# A nanobody against the ribonuclease VapC

The nanobody covered a patch of helices and adjoining loops on the bacterial ribonuclease VapC, a largely hydrophobic surface with some polar and charged side chains. All structures and changes in binding described here were computed, not measured.

Target sequence: MSPVLLDTGPLVALVVGTDARHGWAIDQLKSMAPPLITCEAVIAEACFLLKREKLDPTEVIRLARAGLFEVRFDFGREAAVLQELMTRYRDQPMSFADACLVRLAELHPQSSVWTLDRDFKIYRRNRRSSIPLISPFD

Starting nanobody: EVQLVESGGGLVQPGGSLRLSCTASGMINIILGMGWYRQAPGNQRELAATIDLAGKLNYADSVKGRFTISRDKNTVYLQMNSLKPEDTAVYYCHLWTWLKYRGSEDYWGQGTQVTVSS

Predicted structure:
Amino acid sequence: MSPVLLDTGPLVALVVGTDARHGWAIDQLKSMAPPLITCEAVIAEACFLLKREKLDPTEVIRLARAGLFEVRFDFGREAAVLQELMTRYRDQPMSFADACLVRLAELHPQSSVWTLDRDFKIYRRNRRSSIPLISPFD
Amino acid sequence: EVQLVESGGGLVQPGGSLRLSCTASGMINIILGMGWYRQAPGNQRELAATIDLAGKLNYADSVKGRFTISRDKNTVYLQMNSLKPEDTAVYYCHLWTWLKYRGSEDYWGQGTQVTVSS
Repeated sequence: MSPVLLDTGPLVALVVGTDARHGWAIDQLKSMAPPLITCEAVIAEACFLLKREKLDPTEVIRLARAGLFEVRFDFGREAAVLQELMTRYRDQPMSFADACLVRLAELHPQSSVWTLDRDFKIYRRNRRSSIPLISPFD
Repeated sequence: EVQLVESGGGLVQPGGSLRLSCTASGMINIILGMGWYRQAPGNQRELAATIDLAGKLNYADSVKGRFTISRDKNTVYLQMNSLKPEDTAVYYCHLWTWLKYRGSEDYWGQGTQVTVSS
């Protein structure tokens, strides 16, 4: 069972029933087993996006408590690698959450990143390797 | 183990109303969806109404405007108004869960008969 790394896009799509990708995100869960793996940066982005849309950001927290996903990322331990990643990709639209997910992909070599962001096709794990993706565009 | 307890079925005249309920109990699960499917004699089981993880509602075209689904925690309700003979069927509660380390699981109630006749 390959670990699934959860990005902000699919998380929001799951929580927002009117999201264009809602049906797709729900269907993807059929081939996955909880918990999904993520980081606090993704949770913060999802909560921000929900609040911006005048929705209830505590829905994200409820899903975490229900076991949909777990945080398995230690910022303090990974800070040096994150600085290197963000420096390497400073000319790209890499967010802090993206950097954390790229690092999670390095820490979980059998994983796939579940994302709606095409920029993950640009990012590499271990400097050279493409990251396996679960996405609606491939 | 997960159990679904259904109630609210019965015999009603055309134009009448019934309210079905279904309560899920057992292991802690992530509820991806709950709702009602129905099966008339000689037909396949079909969706009547569901509510998913995000609260998105799905209705069969044949019941839109007459049936209303709602959920309160682990209990789902189906308010059925303006009932027609064509609504006569066994109504099955459906629970779609996502179990930690196991993935997607479906559970079905025993069914409750709804009969609409003069």

Residues are numbered sequentially along each chain, not by an antibody scheme. Every mutation was in the nanobody, and each mutant was built on and compared with the template, meaning the best design at that point.

## D52S

The predicted change in binding for D52S was a decrease. In CDR2, Asp52 had packed against target His22 and hydrogen-bonded to it. The nanobody now took a different pose, with serine against target Ala66, bonding to its backbone. That new bond apparently did not make up for the original arrangement, and the starting design remained the template.

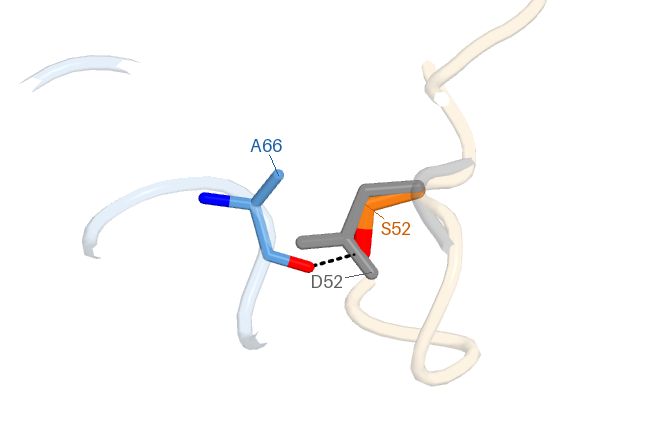
D52S near target Ala66, with the old binder laid onto the new pose; the old side chain is gray, the new one orange and target residues blue. The close-ups each come from a single predicted structure, whose polar contacts are dashed; the discussion ignores those that don't recur across predictions.

## G103S

The modeled complex suggested that G103S left binding about the same. Gly103 in CDR3 had only grazed target Met32, Ala33 and Pro34, and serine just brushed target Met1, Met32 and Ala33. This peripheral position seemed to have room for a small side chain but little use for it. The mutation was not kept.

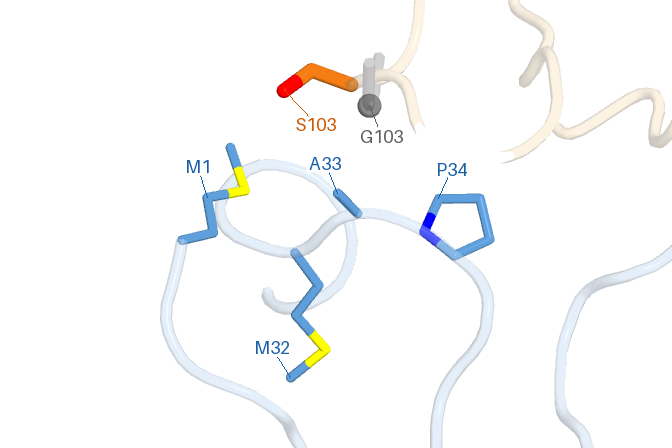
G103S with target Met1, Met32, Ala33 and Pro34.

## W96K

Mutant W96K had greatly diminished predicted binding. Trp96 in CDR3 had rested on target Ile26 and Lys30, and with lysine no reliable pose emerged. The mutation removed a broad nonpolar face and introduced a positive charge where a target lysine lay, either of which could account for the loss. Tryptophan stayed.

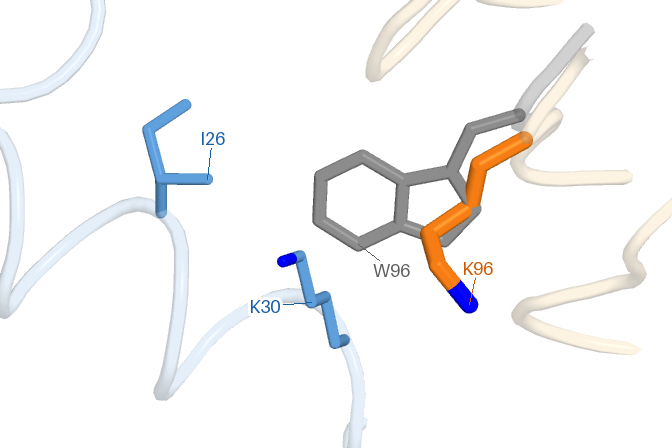
W96K with target Ile26 and Lys30.

## A54D

The computed effect of A54D on affinity was strongly detrimental. Ala54 in CDR2 had fitted against target Val15 and Val16, whereas the mutant could not be placed with confidence. A larger, charged group was probably hard to bury against these valines, and the template kept alanine.

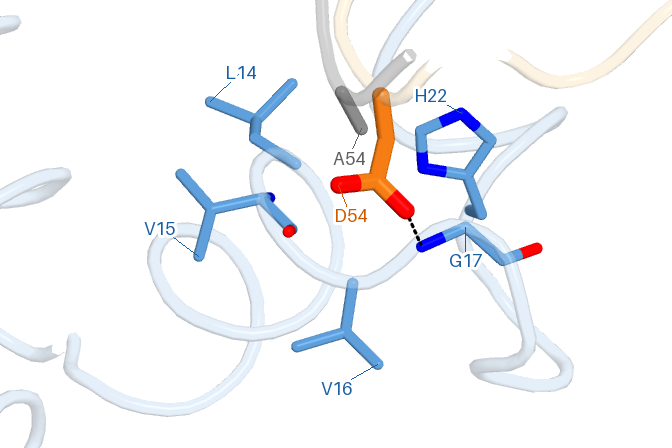
A54D with target Leu14, Val15, Val16, Gly17 and His22.

## I30F and K100Y

The I30F/K100Y mutant was expected to bind about as tightly as the template. In CDR1, Phe30 kept the isoleucine's contacts with target Ala66 and Leu68 and also reached Leu63. In CDR3, Tyr100 lay against target Pro35, giving up the lysine's salt bridge to target Glu70. The binder's Leu53 gained a backbone hydrogen bond to target Arg62. Gains and losses may have canceled, but the mutations were not tested separately. Neither was kept.

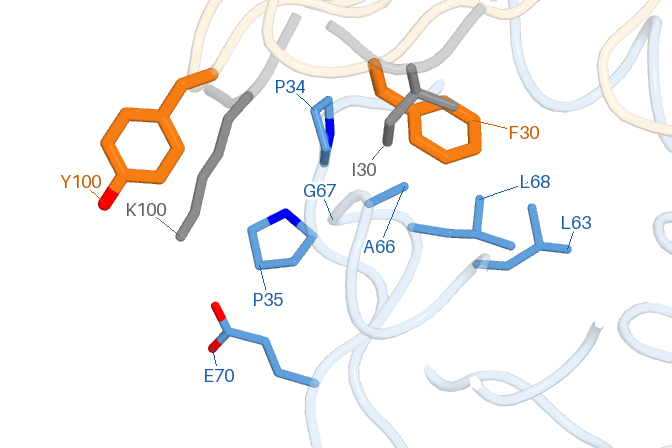
I30F and K100Y with target Pro35, Leu63, Ala66, Leu68 and Glu70.

## Y101T

For Y101T, the predicted change in binding was an increase. Tyr101 in CDR3 had packed on target Pro35 and made a backbone-to-backbone hydrogen bond with Pro34, which threonine only skimmed.

The binder's Trp98 traded its hydrogen bonds to the backbone of target Leu29 and Met32 for bonding to that of Gly67. Its Lys100 left target Glu70 to rest on Gly67, and its Ile30 reached target Leu63. The smaller side chain may have let CDR3 settle more favorably. This mutant became the template.

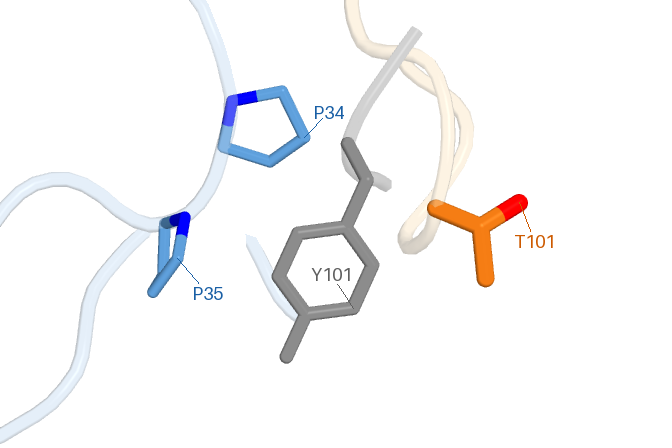
Y101T with target Pro34 and Pro35.

## G33A and L57I

Modeling suggested that G33A and L57I together tightened binding. Neither position 33 in CDR1 nor position 57 in CDR2 made steady contact with the target, before or after, although the binder's Lys100 gained packing on target Ala66. Alanine restricts the backbone more than glycine and isoleucine branches closer to it than leucine, so the loops may have been better supported. Neither mutation could be credited alone, and both entered the template.

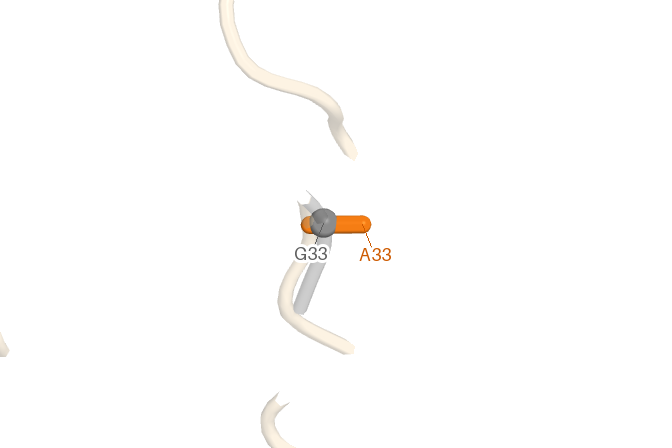
G33A, with no target residue close enough to be drawn.

## S104G

In mutant S104G, predicted binding was preserved. Ser104 in CDR3 had lightly touched target Leu29 and Lys30, while glycine made no steady contact. Elsewhere, the binder's Asn29 settled against target Ala66. The serine side chain appeared to contribute little, and the template was unchanged.

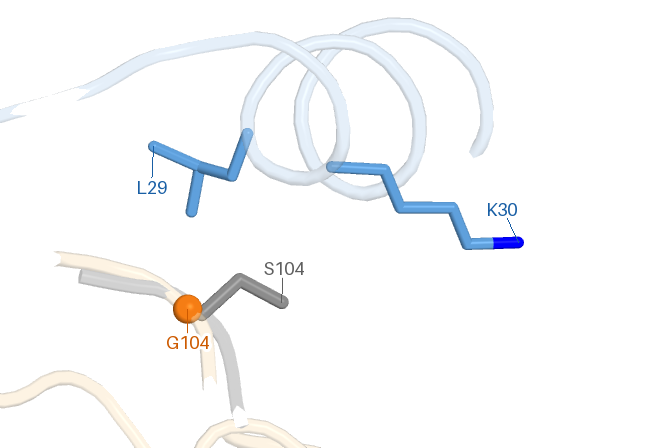
S104G with target Leu29 and Lys30.

## S104N

Essentially no effect on affinity was expected from S104N. Where serine had made only glancing contact, asparagine packed on target Lys30 and hydrogen-bonded to the backbone of target Leu29, Lys30 and Met32. The binder's Lys100 lost its packing on target Ala66. Hydrogen bonds at an exposed edge often just replace bonds to water, which may explain the lack of gain. Serine was retained.

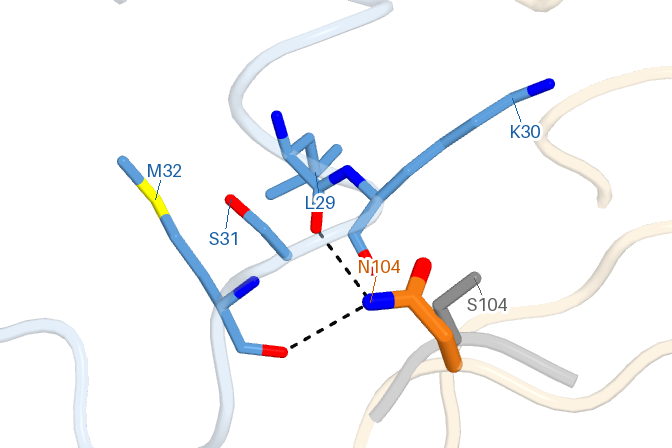
S104N with target Leu29, Lys30, Ser31 and Met32.

## D52L

One would have expected the D52L mutant to bind about as well as the template. The aspartate's hydrogen bond and packing with target His22 disappeared, and leucine lay against target Ala66 in a different pose. Taken with D52S, this suggested that Asp52 helped set the orientation, though nonpolar packing might compensate in another pose. The template kept aspartate.

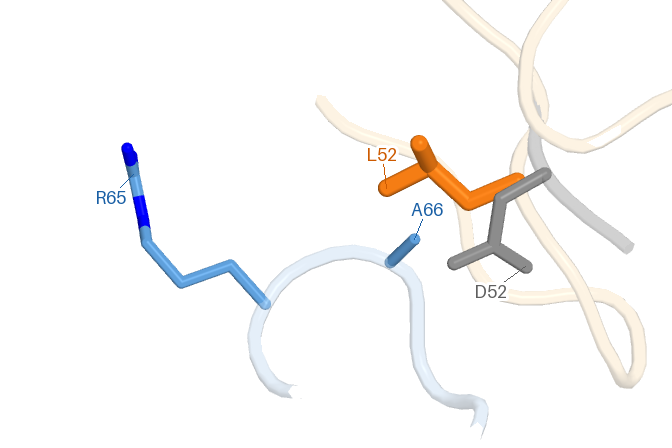
D52L with target Arg65 and Ala66, the old binder laid onto the new pose.

## G103N

The computed change in binding for G103N was a decrease. Glycine had grazed target Pro34 in this template, and asparagine brushed the target from Lys30 to Ala33. The binder's Trp98 regained its bonds to the backbone of target Leu29 and Met32, and its Leu53 made a backbone bond to target Arg62.

However, packing was lost between binder Ile30 and target Leu63, binder Asp52 and target His22, and binder Lys100 and target Ala66. Asparagine, larger than the serine tolerated earlier, may have nudged the interface out of place. Glycine stayed.

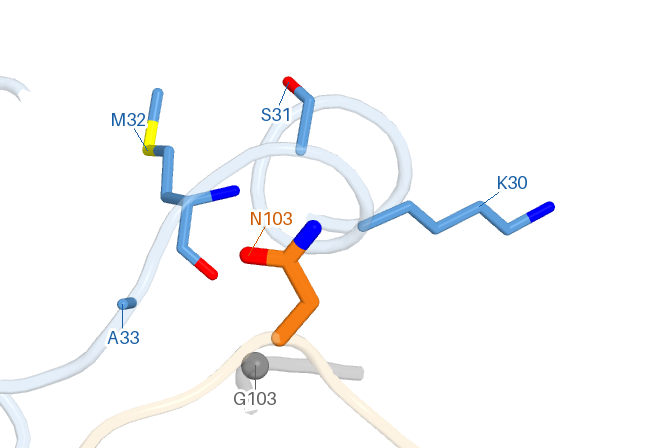
G103N with target Lys30, Ser31, Met32 and Ala33, the old binder laid onto the new pose.

## A54N

The modeled complex suggested that A54N loosened binding greatly. The pose changed, and position 54 left target Val15 and Val16 for Pro34 and Gly67, hydrogen-bonding to the Gly67 backbone. Since neutral asparagine fared poorly as aspartate had, size or polarity seemed a likelier obstacle than charge alone. The mutation was dropped.

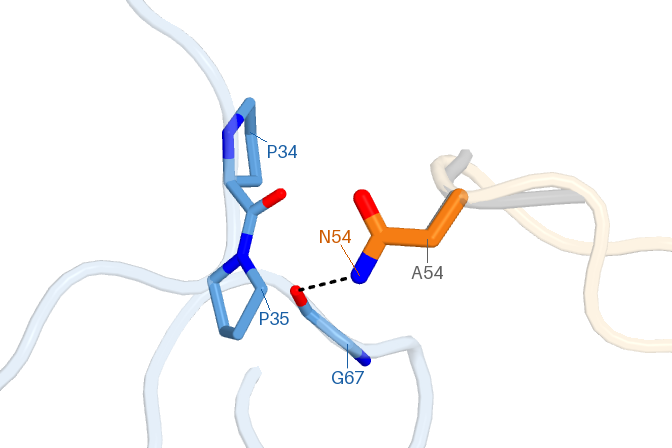
A54N with target Pro34, Pro35 and Gly67, the old binder laid onto the new pose.

## N29D

Mutant N29D had enhanced predicted binding. Position 29 in CDR1 made only marginal contact with target Ala66 as either residue, and the binder's Lys100 lost its packing there, so the contacts did not explain the gain. The added negative charge may have helped electrostatically or steadied the loop. This mutant became the template.

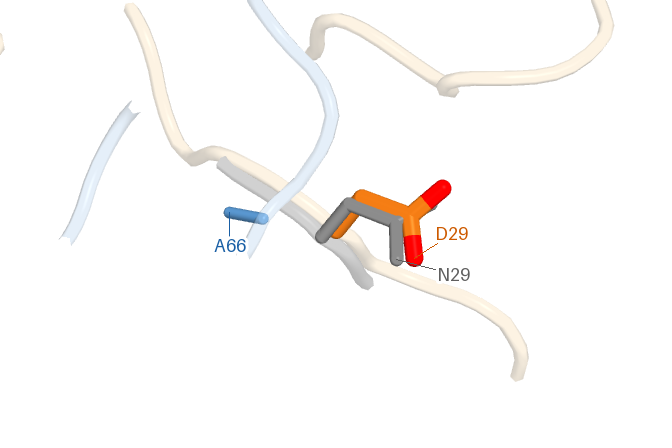
N29D with target Ala66.

## D29Y

The predicted effect of D29Y on affinity was severely detrimental. Aspartate had just brushed target Ala66, whereas tyrosine packed on target Pro34 and Gly67 and bonded to the Gly67 backbone. Other contacts formed too, including binder Ile30 with target Gly67 and a backbone bond from binder Leu53 to target Arg62.

Yet the binder's Ile30, Asp52 and Ala54 lost their packing on target Leu63, His22 and Val15, respectively. The new contacts apparently could not replace these or the aspartate itself, which was retained.

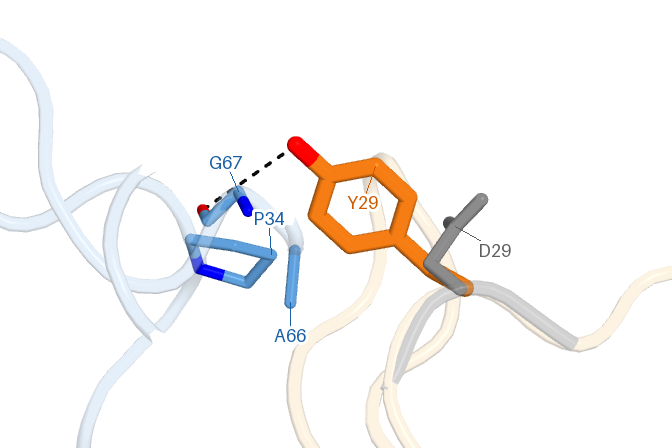
D29Y with target Pro34, Ala66 and Gly67, the old binder laid onto the new pose.

## L53K and W98M

The L53K/W98M mutant was expected to bind far more weakly than the template. Leu53 in CDR2 had sat against target Leu14, Ile26 and Leu63. Trp98 in CDR3 had covered target Leu29, Met32, Ala33, Pro34 and Leu68 and bonded to the Gly67 backbone.

In the altered pose, Met98 occupied the leucine's former site and Lys53 moved to target Pro34. Lysine is poorly suited to a hydrophobic patch, and methionine lacks tryptophan's ring and hydrogen-bond donor, so either could have been responsible. Both were discarded.

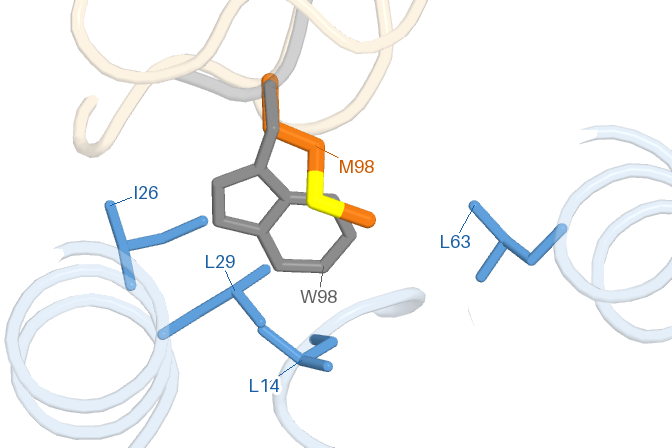
W98M with target Leu14, Ile26, Leu29 and Leu63, the old binder laid onto the new pose.

## K100W

For K100W, the predicted change in binding was a large decrease. Lys100 had lain against target Gly67, and tryptophan yielded no dependable pose. The rigid, bulky ring may not have fitted this template, although tyrosine had been tolerated alongside I30F in the starting design. Lysine stayed.

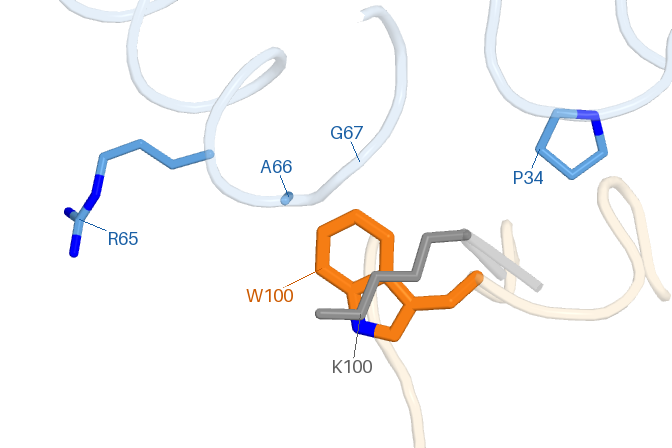
K100W with target Pro34, Arg65, Ala66 and Gly67, the mutant laid onto the template's pose.

## D29A

Modeling suggested that D29A loosened binding sharply. Alanine grazed target Ala66 just as aspartate had, leaving the loss unexplained by contacts. With both small alanine and large tyrosine faring poorly, the carboxylate itself seemed to matter, and the template kept it.

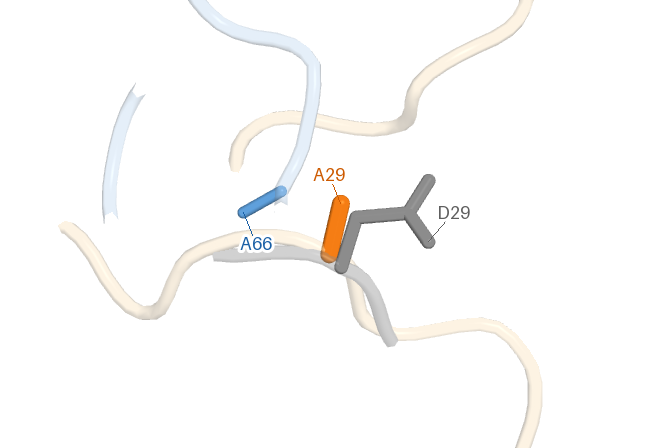
D29A with target Ala66.

## L99W and K100T

In mutant L99W/K100T, predicted binding was greatly diminished. The mutated CDR3 positions kept their contacts, with Trp99 skimming target Pro34 and Thr100 resting on target Gly67. However, the binder's Ile30 lost target Leu63 and its Trp98 lost the bond to the target's Gly67 backbone. Added bulk or the missing lysine may have disturbed the loop, but their shares could not be separated. Neither mutation was kept.

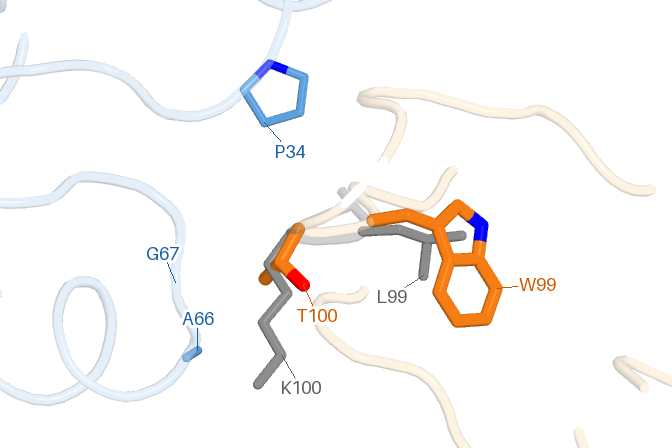
L99W and K100T with target Pro34, Ala66 and Gly67.

## The final design

The best design carried Y101T, G33A, L57I and N29D. Its interface was modeled with confidence, and its predicted binding was far better than that of the starting nanobody.

Final nanobody: EVQLVESGGGLVQPGGSLRLSCTASGMIDIILAMGWYRQAPGNQRELAATIDLAGKINYADSVKGRFTISRDKNTVYLQMNSLKPEDTAVYYCHLWTWLKTRGSEDYWGQGTQVTVSS

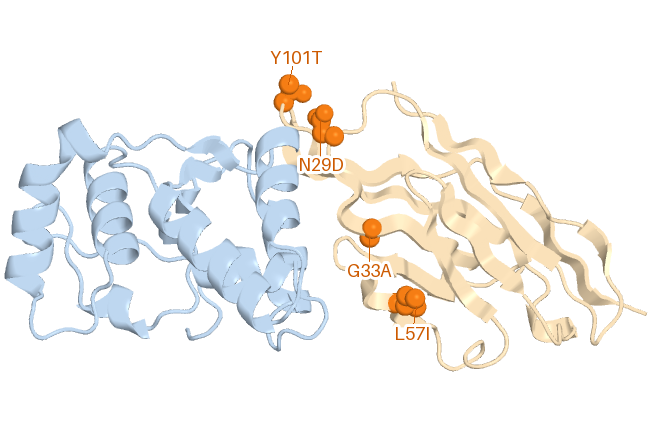
The final complex, with the target pale blue, the binder pale orange and side chains that differ from the start shown as orange spheres.

## What the predictions favored

The predictions favored a hydrophobic center. The binder's Trp96 lay on target Ile26 and Lys30, and its Trp98 spanned target Leu29, Met32 to Pro34 and Leu68 while bonding to the Gly67 backbone. Aliphatic residues completed it: binder Leu53 on target Leu14, Ile26 and Leu63, binder Ile30 on target Leu63, Ala66 and Leu68, and binder Leu32 on target Leu29. Position 54 called for a small nonpolar side chain against target Val15 and Val16.

Around this center, binder Asp52 bonded to target His22, binder Lys56 packed on target Gly17 and His22, and binder Lys100 rested on target Gly67. The models also preferred aspartate at binder position 29, threonine over tyrosine at 101, glycine or serine at 103, and Ala33 together with Ile57, all with little or no direct contact.

The changes to avoid were charged or polar residues in the hydrophobic center, tryptophan at 100 and loss of Asp29. Extra hydrogen bonds were no guide to predicted affinity, particularly when they came at the cost of packing on target Val15, His22 or Leu63.